Side-chain swaps in a minibinder against an NAD(FAD)-dependent dehydrogenase

The target was an NAD(FAD)-dependent dehydrogenase from Eubacteriales, possibly a single domain of it.

Target sequence: MMQREITCIGCPMGCNLIVQIENGEVVNVSGNSCKIGIDHAKKECTNPTRIVTTTFPVLNGIYPRVAVKTAEAIPKYKIEECMKALKDVAVTAPISRGDILFRNIVQTGINIVATQSVAKK

Starting binder sequence: GFHFYNNFAFEFDEDDEEYIDIAADTQADLFNLFEAIEGLSKKEKRKILDEAIEKYVAQVKSPEKREELKEKARKMVDAYLNQ

Structure prediction before any mutation:
């Protein structure tokens, strides 16, 4: 059994919730003053997100690959689809840290950004 | 182009930007090293890659996160060597 503490932001009360999770499902929520807190806890605790890093091949760069990451965490269940979408991506130097190299990965609204710079040869 | 490896991803639960950037750099450095050592024996590759992992992860200050990154890097190296 997994337990999490979260703060409900669905209403002005700001209740501190204790959420119990079994097999990826919320089985109990306590500390809530209203149903909004229950719904908030279920969404927060059952949809895990991750920051993902990978690399892209670089054309005409001083290094052959550049490190990249998701600008924000994406849903864990979308990571396999994300890697498939990025499989054949290549980028051309110069690349600056922070550059957006792929937009709206797997319909998340989240971009893939460079974590390092790669100068042109 | 040589196609010996699927895109390899690292995943992180938390948004520690400094740690994640070090981890991303480690990942890219390992890929670049794979190309540099391609002609060597598997035994020589493993020795070089194990030493590189220790050097790269040393940048991580938190002992817990350092071990986490070492484990991610070891999985990537194992995938490369066992292809």
């Amino acid at each position: 059994m997994m337990q999490r503490e979260i703060t409900c932001i669905g209403c002005p009360m700001g209740c501190n919730l204790i959420v119990q999770i079994e097999n990826g499902e919320v089985v109990n929520v306590s500390g809530n003053s209203c149903k909004i807190g229950i719904d908030h806890a279920k969404k927060e605790c059952t949809n895990p997100t991750r920051i993902v890093t990978t690399t892209f091949p670089v054309l005409n760069g001083i290094y052959p690959r550049v490190a990249v990451k998701t600008a924000e965490a994406i849903p864990k269940y979308k990571i396999e689809e994300c890697m498939k979408a990025l499989k054949d991506v290549a980028v051309t130097a110069p690349i600056s840290r922070g550059d957006i190299l792929f937009r709206n990965i797997v319909q998340t609204g989240i971009n893939i950004v460079a974590t390092q710079s790669v100068a042109k040869k | 182009g040589f196609h010996f490896y699927n895109n390899f991803a690292f995943e992180f639960d938390e948004d520690d930007e400094e740690y994640i950037d070090i981890a991303a750099d480690t990942q890219a450095d390992l890929f670049n090293l794979f190309e540099a050592i391609e002609g060597l024996s598997k035994k020589e590759k493993r020795k070089i890659l194990d030493e590189a992992i220790e050097k790269y992860v040393a940048q991580v200050k938190s002992p817990e996160k350092r071990e986490e990154l070492k484990e991610k890097a070891r999985k990537m190296v194992d995938a490369y060597l066992n292809q």

All structures and outcomes described here were computed, and none was measured in an experiment.

Round 1 used the starting binder as its template and put valine in place of Phe12, lysine in place of Leu40 and leucine in place of Tyr56. The result was a far poorer predicted binder. On the binder's strand, Val12 kept the backbone hydrogen bond and packing with target Ile51 but no longer reached target Thr53. The other sites made no lasting target contact, so the cost may have come from lost packing or from changes within the binder.

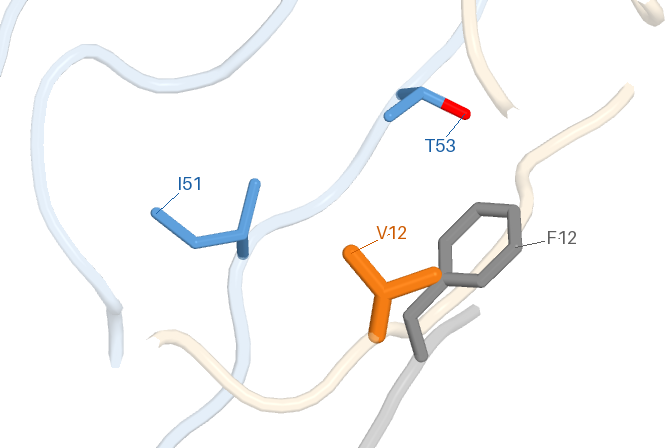
Valine (new side chain, orange) in place of Phe12 (old side chain, gray), with target Ile51 and Thr53 (blue). Each close-up shows one of several predicted models, with close polar atoms joined by dashes; some don't hold up in repeat predictions, and the text doesn't count them.

Round 2 tried histidine in place of Phe12 and glutamine in place of Asp13, which was predicted to weaken binding greatly. The binder shifted, and His12 lost the backbone pairing with target Ile51. Neutral Gln13 lay against target Ile9, giving up the aspartate's salt bridge to target Arg50. The backbone bond from binder Phe8 to target Thr54 also disappeared, suggesting that the disturbance spread along the strand.

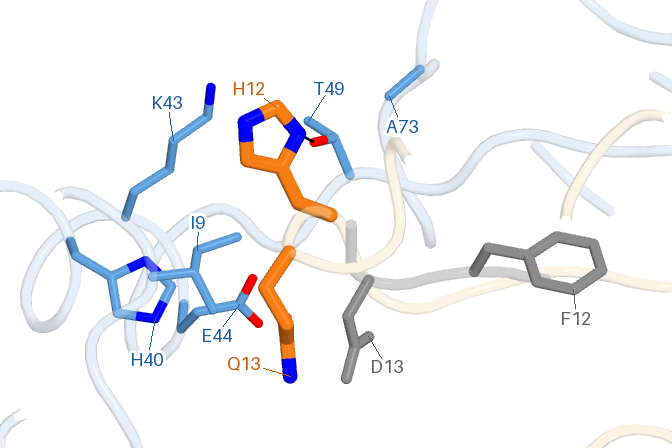
Histidine in place of Phe12 and glutamine in place of Asp13 near target Ile9, Glu44 and Thr49, with the old binder overlaid on the new pose.

Round 3 combined histidine in place of Phe12, aspartate in place of Gln27 and isoleucine in place of Glu35. These swaps were expected to hurt badly. In the template's first helix, Gln27 had hydrogen-bonded to target Thr53 and the backbone of Thr54, while binder Glu35 rested on target Pro64. The variant could not be placed reliably, leaving no new contacts to interpret.

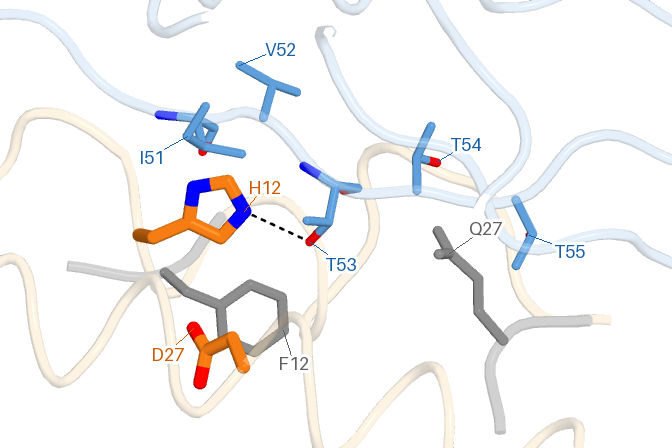
Histidine in place of Phe12 and aspartate in place of Gln27, with target Ile51 through Thr55.

In round 4, leucine in place of Ala24, tyrosine in place of Asp25 and glutamate in place of Gln27 gave a much poorer predicted binder. No dependable binding mode emerged. The small methyl group of Ala24 had fitted against target Thr53 and Thr115, so leucine may have crowded the space beneath the helix, although the other swaps could also have contributed.

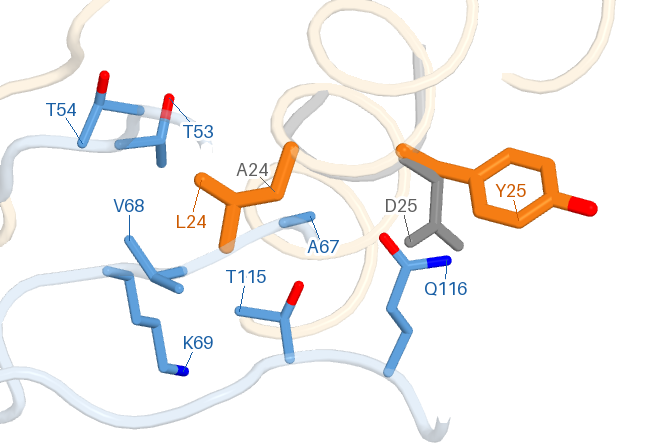
Leucine in place of Ala24 and tyrosine in place of Asp25, overlaid on the earlier pose near target Thr53, Ala67 and Thr115.

Round 5 introduced tyrosine in place of both Phe8 and Phe10, and glycine in place of Ala24. The set was predicted to weaken binding. The tyrosines preserved the backbone bonds to target Thr54 and Thr53, and binder Asp25 gained a hydrogen bond to target Thr115. Gly24, however, only grazed the target. Glycine removes the packing methyl and tends to destabilize helices, either of which might account for the decline.

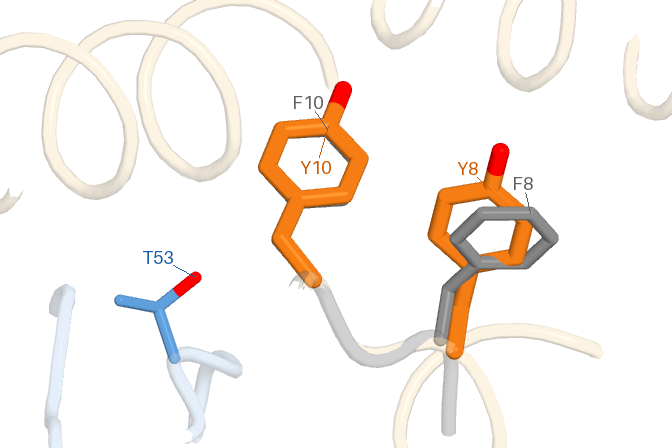
Tyrosines in place of Phe8 and Phe10, with target Thr53.

Round 6 put valine in place of Ala9 and tyrosine in place of Glu11, a pair expected to hurt severely. Ala9, in the loop before the strand, had touched target Met83, and binder Glu11 had lain against target Arg50 and Ile79. The variant's position was too uncertain to interpret, though losing an acid beside the arginine was a plausible cause.

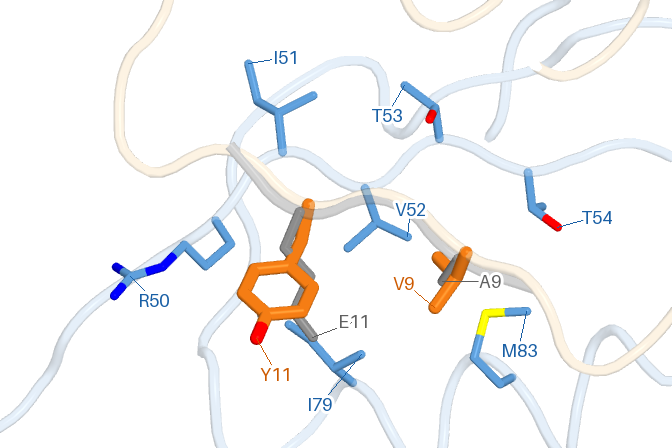
Tyrosine in place of Glu11 and valine in place of Ala9, with target Arg50, Ile79 and Met83.

Round 7 tested serine in place of Asn7, alanine in place of Glu11 and aspartate in place of Glu35. Binding was predicted to weaken sharply. Each shorter side chain gave something up: Ser7 lost a marginal contact, Ala11 no longer reached target Ile79, and Asp35 only brushed target Pro64. The binder also moved, and its Asp13 lost the salt bridge to target Arg50.

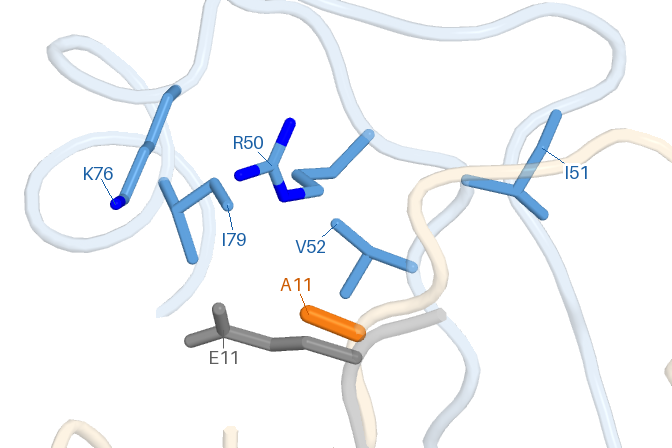
Alanine in place of Glu11, with target Arg50, Lys76 and Ile79.

In round 8, isoleucine in place of Phe8 and methionine in place of Ala9 made a poorer predicted binder. Ile8 kept the backbone bond to target Thr54, and Met9 extended the packing from target Met83 to Val52, Thr54 and Cys82. Elsewhere, binder Asp25 gained a hydrogen bond to target Thr115, but binder Asp13 came near the similarly charged target Glu44. That repulsion may have mattered, as the added contacts did not explain the decline.

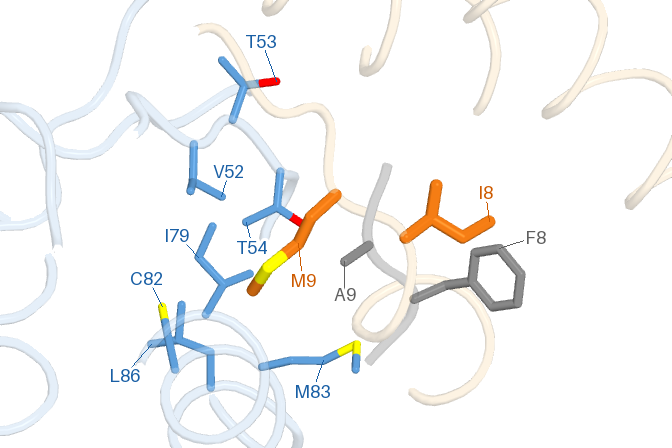
Methionine in place of Ala9 and isoleucine in place of Phe8, with target Val52, Thr54, Cys82 and Met83.

Round 9 paired tyrosine in place of Phe12 with methionine in place of Phe31, and was expected to hurt greatly. Phe31, on the first helix, had lain across target Thr55 and Arg65. Neither new residue held a consistent contact, and binder Gln27 lost its bond to the backbone of target Thr54. With strand and helix both affected, neither swap could be singled out.

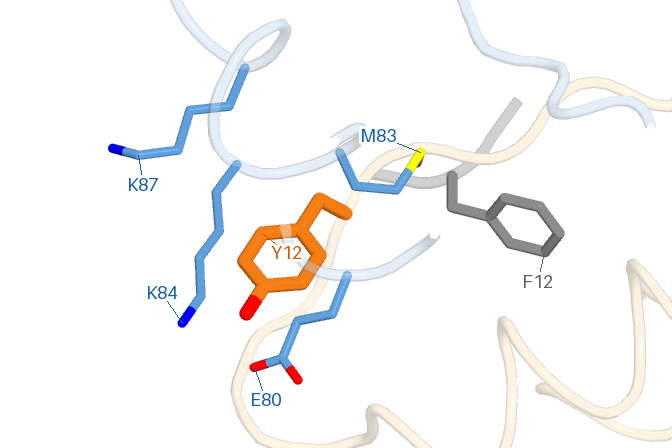
Tyrosine in place of Phe12 near target Glu80, Met83, Lys84 and Lys87, with the old binder overlaid on the new pose.

Round 10 put histidine in place of Asn7, asparagine in place of Asp25 and glutamate in place of Phe31. The combination was predicted to strengthen binding. Glu31 retained the packing against target Thr55 and Arg65, adding a hydrogen bond to the former and a salt bridge to the latter. Asn25 settled against target Thr115 and Gln116, which the aspartate had only skimmed, and hydrogen-bonded to Thr115. In the binder, His7 stayed peripheral and Gln27 lost its bond to the target backbone. Better polar pairing along the helix probably outweighed that loss, and this design became the template.

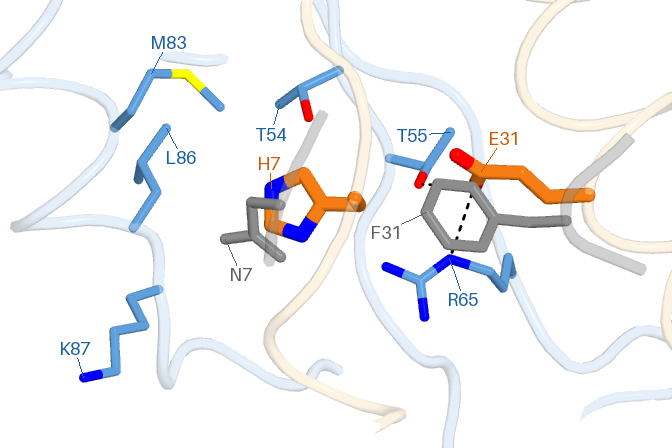
Glutamate in place of Phe31 and histidine in place of Asn7, with target Thr55, Arg65 and Met83.

Round 11 tried tyrosine in place of His7 and lysine in place of Leu40, leaving predicted binding about the same. Tyr7 leaned on target Lys87, whereas histidine had only grazed target Met83, and binder Lys40 found no regular partner. The added contact brought no evident benefit, and neither swap was kept.

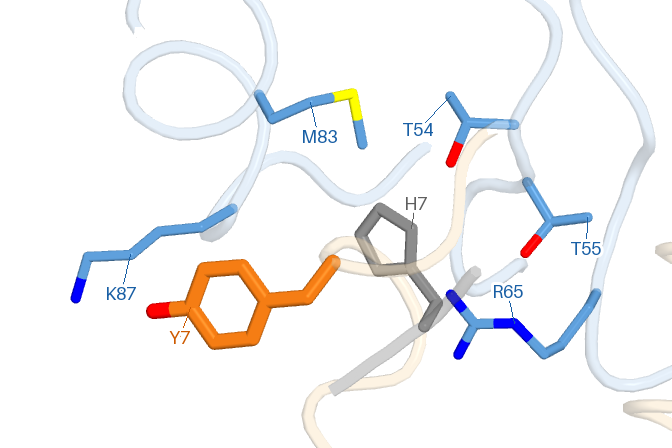
Tyrosine in place of His7, with target Met83 and Lys87.

Round 12 brought glutamate in place of Ala24 and leucine in place of both Gln27 and Asp29. This was a far poorer predicted binder, for which no trustworthy complex was obtained. Glutamate would put bulk and charge where alanine had fitted against target Thr53 and Thr115, and Leu27 could not reproduce the glutamine's hydrogen bond to target Thr53. Both explanations remained conjectural.

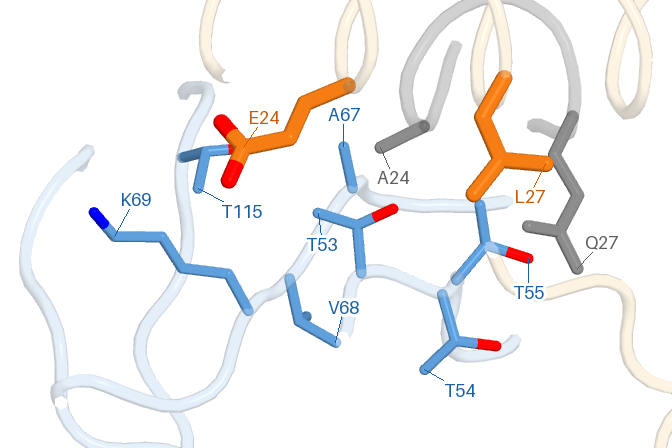
Glutamate in place of Ala24 and leucine in place of Gln27, with target Thr53, Thr55 and Thr115.

In round 13, glutamate in place of Ile20 and glutamine in place of Asn32 were predicted to weaken binding drastically. The variant had no reliable placement. Ile20 had made a hydrophobic contact with target Ile51, to which a carboxylate is poorly suited. Asn32 had hydrogen-bonded to the backbone of target Arg65, which a longer amide might overshoot.

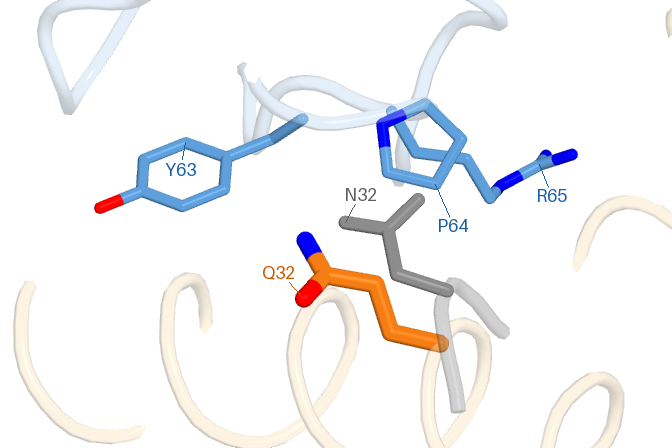
Glutamine in place of Asn32, with target Tyr63, Pro64 and Arg65.

Round 14 put lysine in place of Leu40, in a loop, and threonine in place of Val57, in the second helix. The pair was expected to help. Neither site contacted the target consistently before or after. Binder Ala28 gained packing with target Val66, while binder Gln27 lost its hydrogen bond to target Thr53. These changes did not clearly explain the gain, which may have arisen within the binder's fold. Both swaps entered the template.

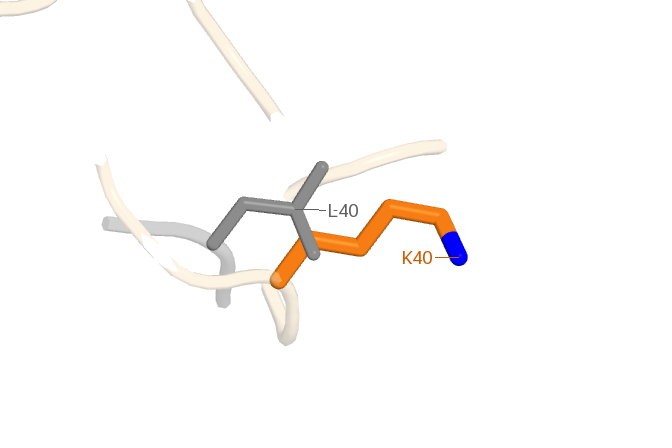
Lysine in place of Leu40, with no target residue near enough to draw.

Round 15 combined histidine in place of both Phe10 and Asn25 with tryptophan in place of Glu31, giving a much poorer predicted binder. His10 preserved the backbone pairing with target Thr53, and His25 still hydrogen-bonded to target Thr115. Trp31 rested on target Arg65 but gave up the salt bridge and the bond to target Thr55. Binder Asp13 also lost its salt bridge, and binder Ala24 and Ala28 lost some packing, perhaps because the large ring displaced the helix.

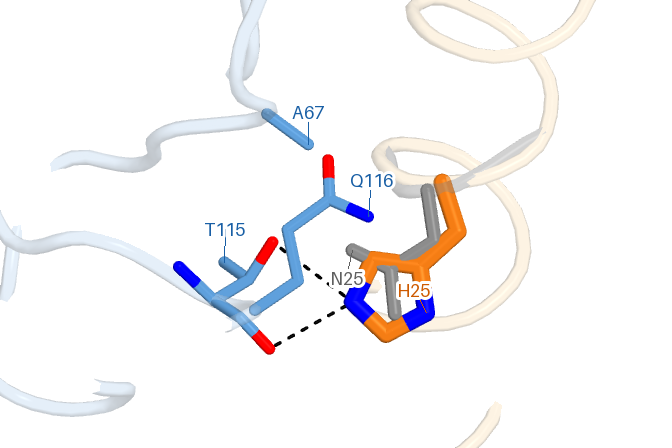
Histidine in place of Asn25, with target Ala67, Thr115 and Gln116.

Round 16 tested tyrosine in place of Phe12 and alanine in place of Glu35. Predicted binding was essentially unchanged, and the template stood. Tyr12 kept the backbone pairing with target Ile51 and the packing against Thr53, while binder Ala35 nearly lost touch with target Pro64. Tyrosine thus seemed tolerable here, which suggested that round 9 had suffered from its methionine or its different background.

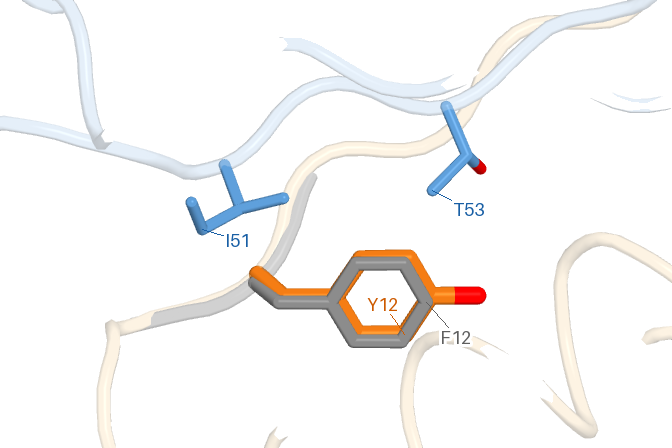
Tyrosine in place of Phe12, with target Ile51 and Thr53.

Round 17 put tyrosine in place of Ala24 and tryptophan in place of Asn32, swaps expected to hurt severely. The complex could not be modelled with confidence. Asn32 had nestled against target Tyr63, Pro64 and Arg65, and binder Ala24 against target Thr53 and Thr115. Large rings at these close approaches may have kept the helix from seating.

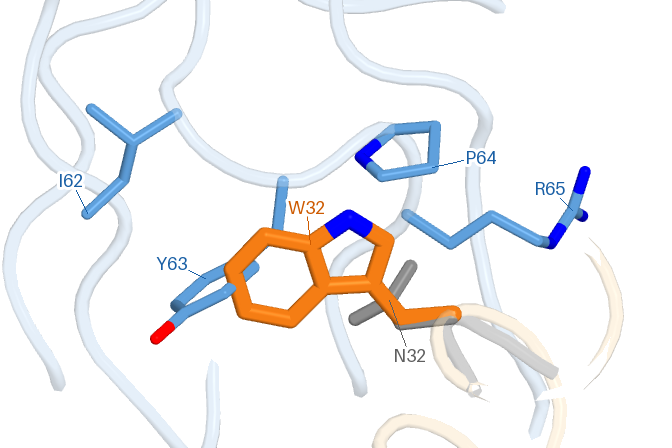
Tryptophan in place of Asn32, overlaid on the earlier pose beside target Tyr63, Pro64 and Arg65.

In round 18, leucine in place of Ala9 and glutamine in place of Glu31 made a comparable predicted binder. Leu9 reached target Val52 as well as Met83. Gln31 kept the bond to target Thr55 and exchanged the salt bridge with target Arg65 for a hydrogen bond, suggesting that a charge was dispensable there. The template was left as it was.

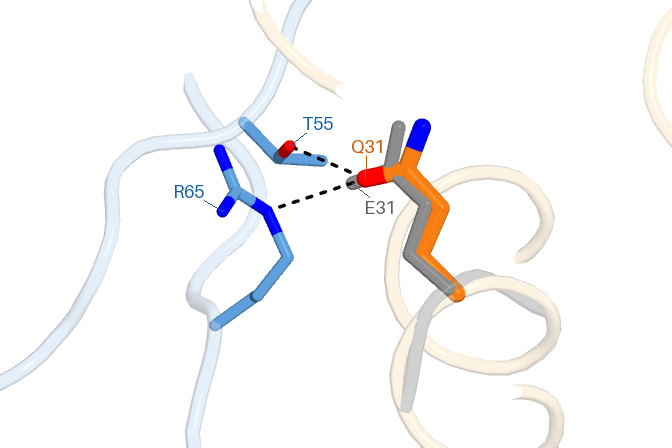
Glutamine in place of Glu31 beside target Thr55 and Arg65, with the old binder overlaid on the new pose.

Round 19 paired histidine in place of Gln27 with glutamine in place of Glu31, and was predicted to strengthen binding. His27 lay against target Thr55 as its predecessor had, Gln31 again hydrogen-bonded to target Thr55 and Arg65, and binder Ala28 gained packing with that threonine. Comparison with round 18 hinted at a contribution from histidine, although those variants also differed at position 9. Both swaps were kept.

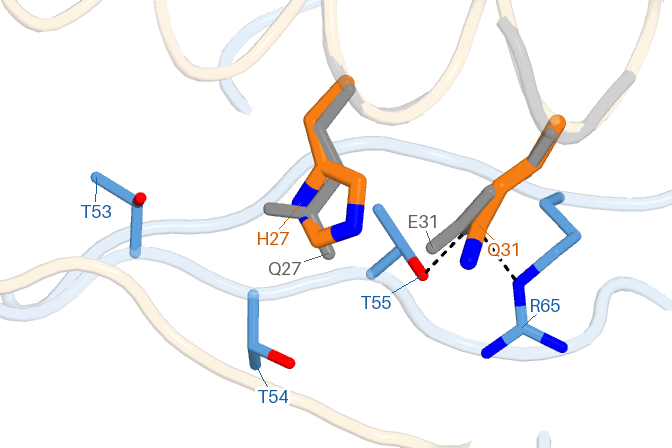
Glutamine in place of Glu31 and histidine in place of Gln27, with target Thr55 and Arg65.

The round 19 design was the best overall, a far better predicted binder than the start, with a confidently modelled interface. It carried His7, Asn25, His27, Gln31, Lys40 and Thr57.

Final binder sequence: GFHFYNHFAFEFDEDDEEYIDIAANTHADLQNLFEAIEGKSKKEKRKILDEAIEKYTAQVKSPEKREELKEKARKMVDAYLNQ

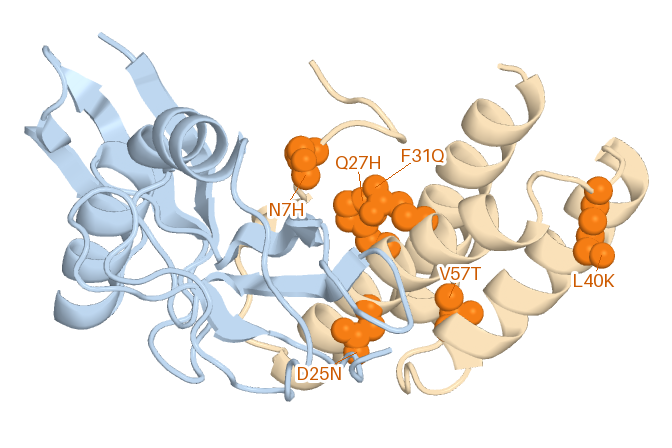
The final complex, with the target in pale blue, the binder in pale orange and side chains differing from the start as orange spheres.

The predictions favored a binder whose strand paired with the backbone of target Thr53 and Ile51 through positions 10 and 12, with phenylalanine or tyrosine at 12. The preferred designs kept acids at binder positions 11 and 13 beside target Arg50. They also kept Glu17 and Asp21, never varied, facing the basic patch of target Lys69 and Arg97.

Along the binder's first helix, the predictions favored hydrophobic Ile20 against target Ile51, small alanines at 24 and the untested 28, and histidine at 27 against target Thr55. Hydrogen-bonding side chains suited the remaining sites: Asn25 toward target Thr115, glutamine or glutamate at 31 toward target Thr55 and Arg65, and Asn32 toward that arginine's backbone.

Because swaps always came in groups, the cautions remained inferences. Every design that replaced Ala24 was a poorer predicted binder, as were those with valine or histidine at 12, an acid at 20 or 27, methionine or tryptophan at 31, a larger residue at 32, or an acid removed from 11 or 13. Extra packing from loop positions 7 and 9 brought no predicted gain.